Minibinder design against an EFTu/EF1A C-terminal domain-containing protein

The target was a translation elongation factor EFTu/EF1A C-terminal domain-containing protein from Leifsonia, or possibly one domain of it.

Target sequence: MRVQSIRATVRLLPGGRRSPVSLDRGYRPHLVVTDGDPLGVVIRGVGRARLEPGGDEVEVLVELPYDIDYGALVPGATFSVREGPNVIGTGIVLRRRPSER

Starting 93-residue minibinder: GGYSVKYRYFPDTGTFNYTFVKEGEEPDEEDLEKLLRMMFKVFKQFVKKKNREKFLDIFQKFENKVMNAKSDEEIKKAIKEFIEELEKLLKSQ

Predicted starting complex, target first:
Amino acid sequence: MRVQSIRATVRLLPGGRRSPVSLDRGYRPHLVVTDGDPLGVVIRGVGRARLEPGGDEVEVLVELPYDIDYGALVPGATFSVREGPNVIGTGIVLRRRPSER
Amino acid sequence: GGYSVKYRYFPDTGTFNYTFVKEGEEPDEEDLEKLLRMMFKVFKQFVKKKNREKFLDIFQKFENKVMNAKSDEEIKKAIKEFIEELEKLLKSQ
Repeated sequence: MRVQSIRATVRLLPGGRRSPVSLDRGYRPHLVVTDGDPLGVVIRGVGRARLEPGGDEVEVLVELPYDIDYGALVPGATFSVREGPNVIGTGIVLRRRPSER
Repeated sequence: GGYSVKYRYFPDTGTFNYTFVKEGEEPDEEDLEKLLRMMFKVFKQFVKKKNREKFLDIFQKFENKVMNAKSDEEIKKAIKEFIEELEKLLKSQ
């Protein structure tokens, strides 16, 4: 099954998580565009293997695997990164593309 | 190879009978991802729109447990816990 993907930047907020996120086996948060439903995704590294709380923006590959409407994730859209109820990061969609894993 | 879940839903009690099925050689990460996609698609359909966010939270916990599981037993446990939480949600709607 072919999984759609996007390129995005993501940054973890300094007070959100206590520890870095490894991207080695995919990171599975929810992305929320303003007033939208949480969108389950898989975030993978494109060069760097992890995200640091309070660190710089990191370019990532974001896979869109579930049978939901990801239409809010258009180029330029900003989103929050959420683990359950907790907002732990932010990001911006760079572009959409077919899965290339 | 792969994993699947066979299920039957009982609306009167809000419960599932289910069986975890593993077929063939030891499944890989792609097989687990396929299981997650299938389970999301199947079980989302039982959830009313007002409870979608609760379902997403329940599913996110399940997703992480499955992908971090180190054995078939941990996968079975993750499935059990997911179904139990889903049953609670469905009984309350």

The target's site combined strand residues, including His30, Arg44 and Arg82, with loops bearing Arg25, Arg28, Pro38, Gly84 and the stretch from Pro65 to Ile68. The binder faced it with two helices. All structures and binding outcomes here were predictions, with no affinity measurements behind them. Each mutant was made from and compared with the running best, initially the starting design.

1. E63D was predicted to bind much more weakly. Glu63, on the binder's second helix, had rested against target Arg28 and Tyr66, forming a salt bridge with the former and a hydrogen bond with the latter. The mutant had no reliable pose, perhaps because aspartate was too short to reach both.

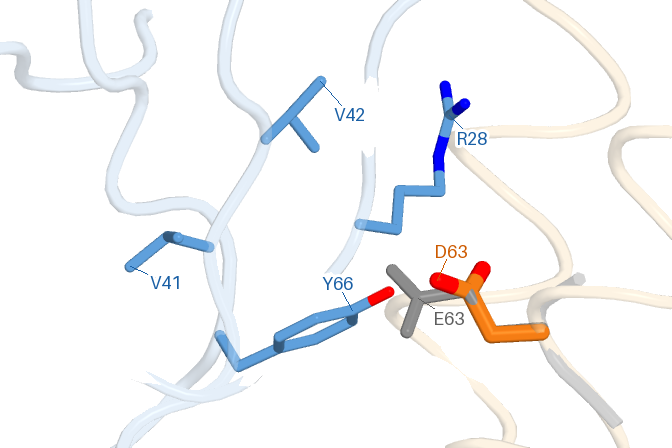
E63D overlaid on the earlier pose, with the old side chain gray, the new one orange, and target residues including Arg28 and Tyr66 blue. These views use one predicted model apiece and draw its polar contacts as dashes; the text goes by what most predictions agree on, which may be fewer bonds.

2. K44R/Q60L was expected to be a far weaker binder. Binder Lys44 had hydrogen-bonded to the backbone of target Asp67, while Gln60 had bonded to the backbone of target Arg28 and Gly84 and touched His30. Leucine's side chain cannot make such bonds, but the new complex was uncertain and neither substitution was tested alone.

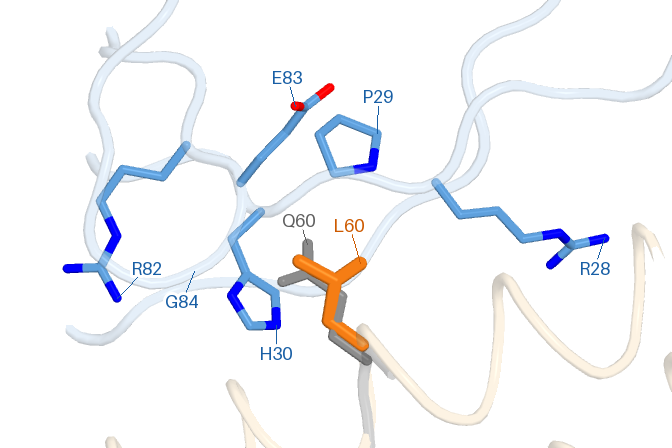
Q60L beside target Arg28, His30 and Gly84.

3. F40A was predicted to diminish binding sharply. Phe40, on the binder's first helix, had lain against target Tyr66 and Ile68. Removing its ring probably emptied a hydrophobic contact, and no dependable binding mode emerged.

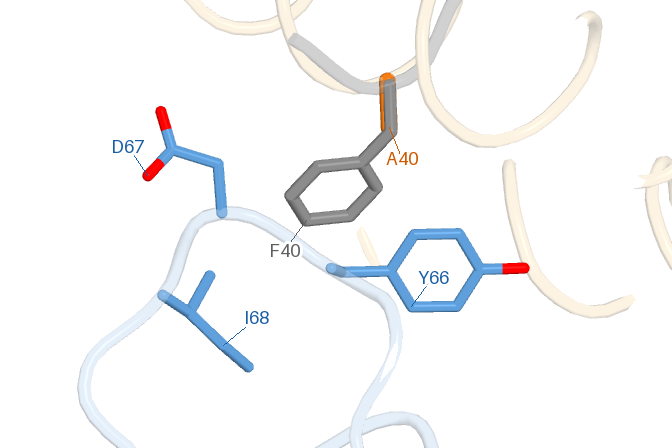
F40A overlaid on the earlier pose near target Tyr66, Asp67 and Ile68.

4. With E33N/D57A, the design was predicted to bind far more weakly. Binder Glu33 had formed salt bridges with target Arg28 and Arg44, whereas Asp57 had only grazed target His30, Arg82 and Gly84. Losing those bridges seemed the likelier cause, although the substitutions were not separated and the mutant could not be placed reliably.

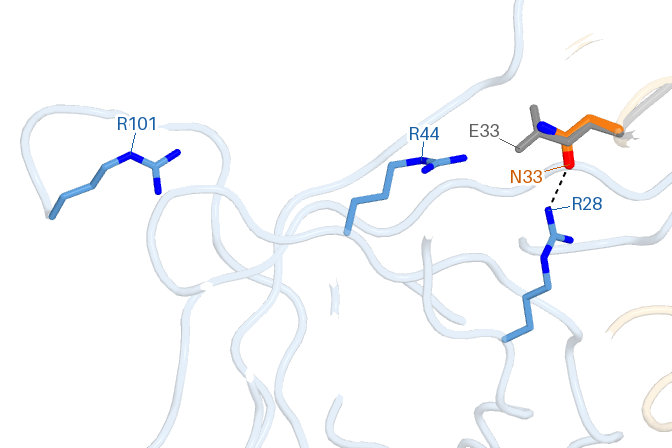
E33N with target Arg28, Arg44 and Arg101.

5. F40H was expected to be a much weaker binder. Histidine kept a ring where binder Phe40 had met target Tyr66 and Ile68, but its contacts were unresolved. Together with F40A, this suggested a need for a large nonpolar side chain.

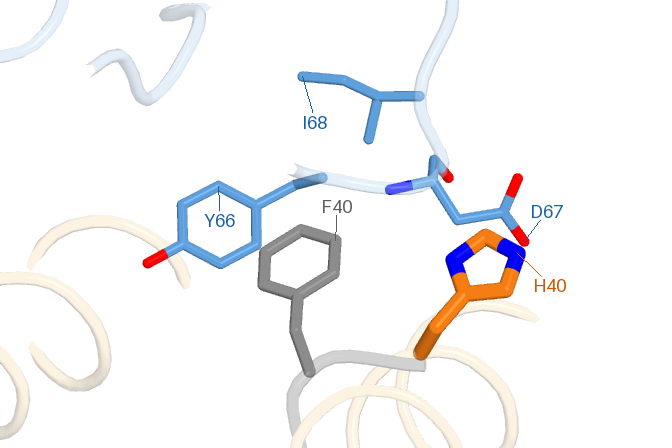
F40H superimposed on the earlier pose beside target Tyr66, Asp67 and Ile68.

6. E33D was predicted to diminish binding greatly. The charge that had paired binder Glu33 with target Arg28 and Arg44 remained, yet no convincing complex formed in the model. Reach apparently mattered here, as at binder position 63.

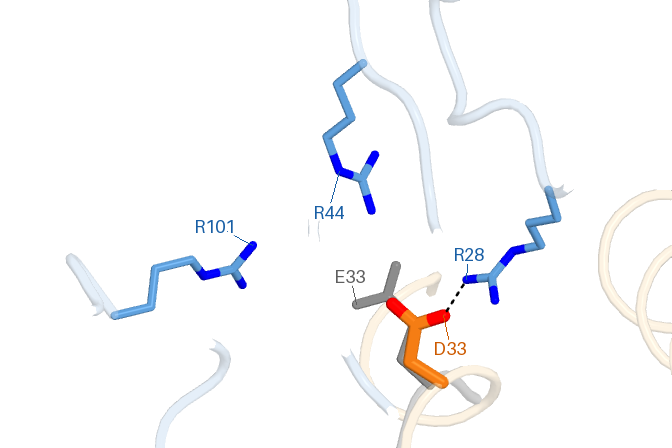
E33D near target Arg28, Arg44 and Arg101.

7. L56W was predicted to bind more weakly. Binder Leu56 had sat against target Pro38, and the mutant's placement was uncertain. The bulky, rigid indole may have fitted that space poorly.

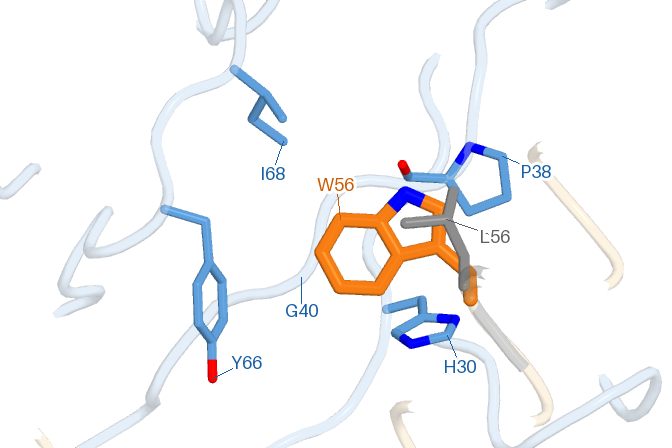
L56W among target residues including His30, Pro38 and Gly40.

8. The R37F mutant was expected to be a far weaker binder. Binder Arg37 had lain along target Met1, Pro65 and Tyr66. No trustworthy pose showed the new contacts, but a stiff ring may have been unable to follow that surface as the flexible arginine had.

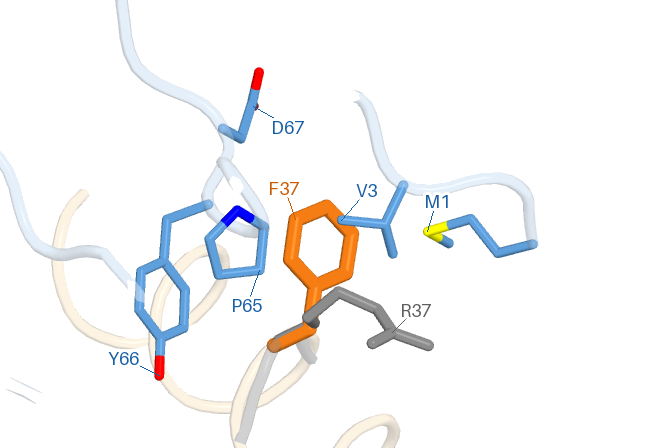
R37F overlaid on the earlier pose near target Met1, Val3, Pro65 and Tyr66.

9. K44G was predicted to diminish binding substantially. It removed the binder side chain that had hydrogen-bonded to the backbone of target Asp67, and left the pose in doubt. Glycine may also have destabilized the first helix.

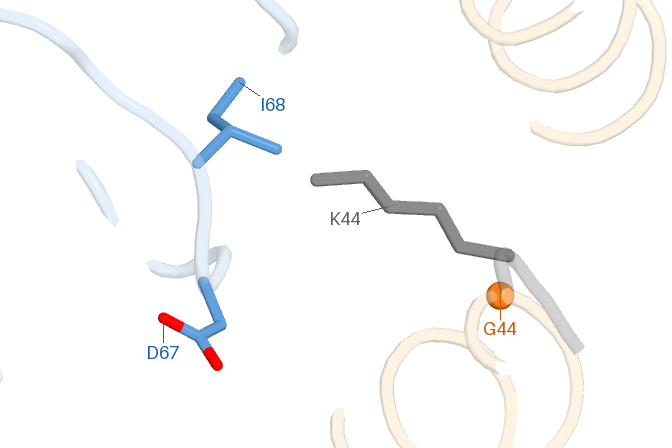
K44G beside target Asp67 and Ile68.

10. V21I/L56M was predicted to boost binding and became the running best. Binder position 21, in a strand, had no lasting target contact before or after. Where Leu56 had met target Pro38, Met56 lay against target His30. Flexible methionine may have suited this surface better, although neither substitution could be credited alone.

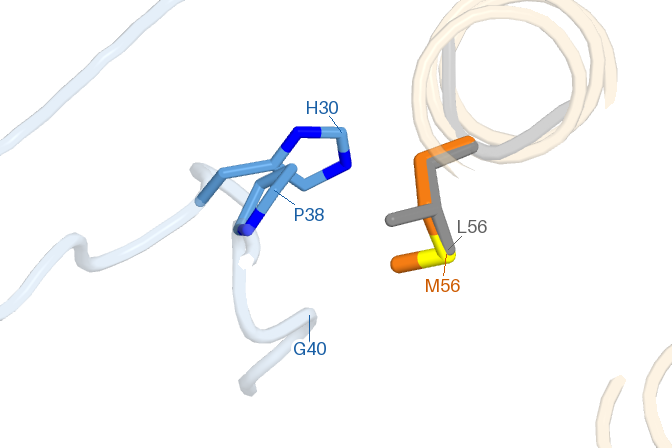
L56M with target His30, Pro38 and Gly40.

11. Adding E29D gave a design predicted to bind more tightly, and it was carried forward. Binder Asp29 kept the salt bridge that Glu29 had made with target Arg25, while binder Arg37 gained a contact with target Val3. The shorter acid may have let the first helix settle differently.

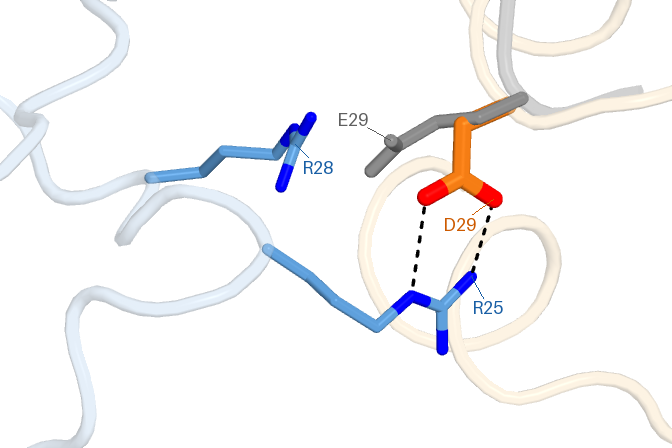
E29D near target Arg25 and Arg28.

12. V42I was expected to be a much weaker binder than the running best. Binder Val42 had made no persistent target contact and the mutant lacked a reliable pose, so contacts did not explain the result. The extra bulk might have disturbed the binder's own fold.

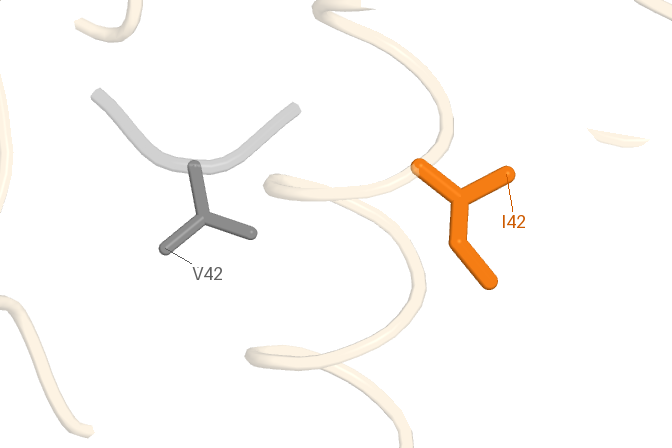
V42I overlaid on the earlier pose, with no target residue near enough to draw.

13. M56T/E63Q was predicted to bind far more weakly. In the running best, binder Met56 had touched target His30 and Pro38, and Glu63 had engaged target Arg28 and Tyr66. Neutral glutamine could not keep the Arg28 salt bridge, and threonine offered less reach and a poorer fit to a helix. With the new pose unresolved, either or both could have been responsible.

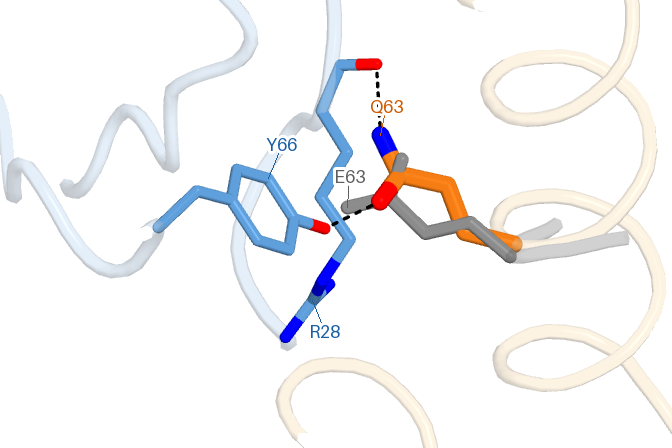
E63Q beside target Arg28 and Tyr66.

14. D57N was expected to be a stronger binder, and the substitution joined the running best. Binder Asn57, like Asp57, only brushed target His30 and Gly84, so the contacts offered no explanation. Shedding a charge at the interface's edge may have helped.

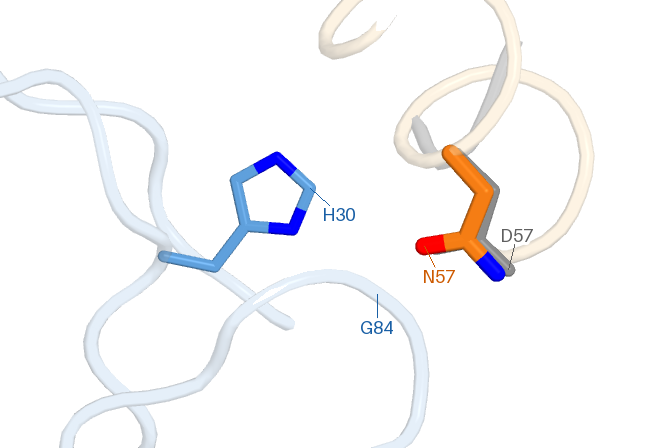
D57N with target His30 and Gly84.

15. E33W was predicted to diminish binding severely. Tryptophan could not replace the salt bridges from binder Glu33 to target Arg28 and Arg44, and no credible pose was found. This fitted the earlier indication that the position needed a long acidic side chain.

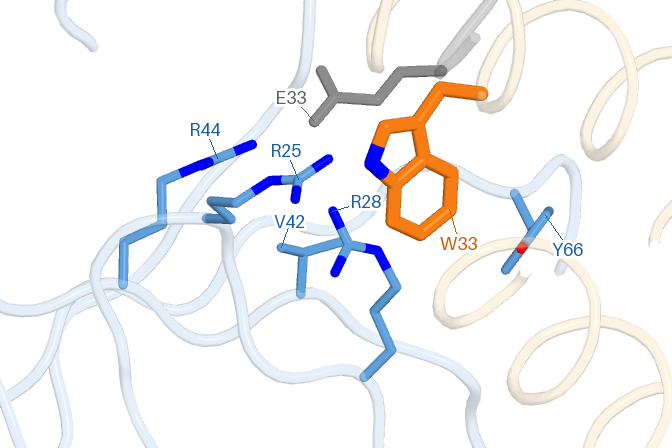
E33W among target residues including Arg28, Arg44 and Tyr66.

16. F59L was predicted to bind much more weakly. Binder Phe59 had leaned on target Tyr66, and the mutant's contacts could not be established. Leucine, though hydrophobic, probably lacked the size or flat aromatic face needed there.

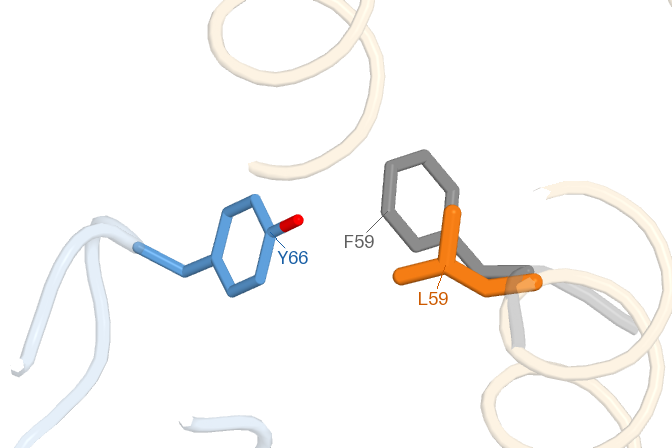
F59L superimposed on the earlier pose beside target Tyr66.

The best design overall was mutant 14, carrying V21I/E29D/L56M/D57N. It was predicted to bind far more tightly than the starting design, and its interface was modelled with confidence.

Final sequence: GGYSVKYRYFPDTGTFNYTFIKEGEEPDDEDLEKLLRMMFKVFKQFVKKKNREKFMNIFQKFENKVMNAKSDEEIKKAIKEFIEELEKLLKSQ

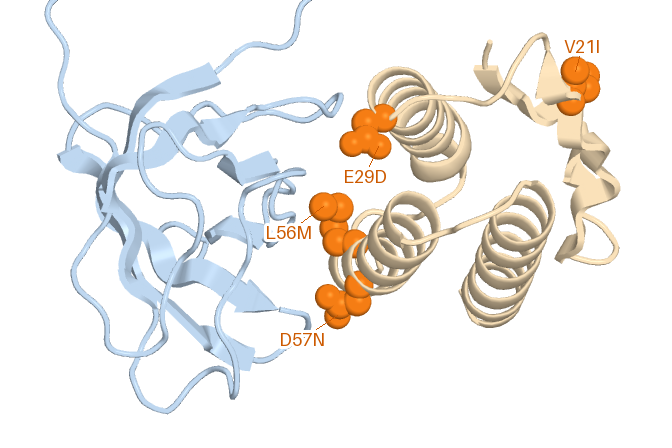
The whole final complex, with the target pale blue, the binder pale orange, and side chains changed from the start shown as orange spheres.

The predictions favored acidic binder residues of the proper length opposite the target's arginines: Asp29 at Arg25, Glu33 at Arg28 and Arg44, and Glu63 against Arg28 while hydrogen-bonding to Tyr66. Around target Tyr66, they favored the binder's aromatic Phe40 and Phe59 and its long, flexible Arg37. Binder Lys44 and Gln60 supplied hydrogen bonds to the target's backbone. Near target His30, the preferred binder residues were neutral Asn57 and flexible Met56, though the evidence for Met56, like that for Gln60, came only from paired substitutions. Binder Glu53, salt-bridged to target Arg82, and Met67, against target Arg28, also lined the interface but were never varied.

The predictions argued against shortening Glu33 or Glu63, and less directly against removing their charges. They also disfavored replacing either phenylalanine with something smaller, putting a ring at binder position 37 or 56, placing glycine at 44, and enlarging Val42 to isoleucine, even though that valine made no steady contact with the target.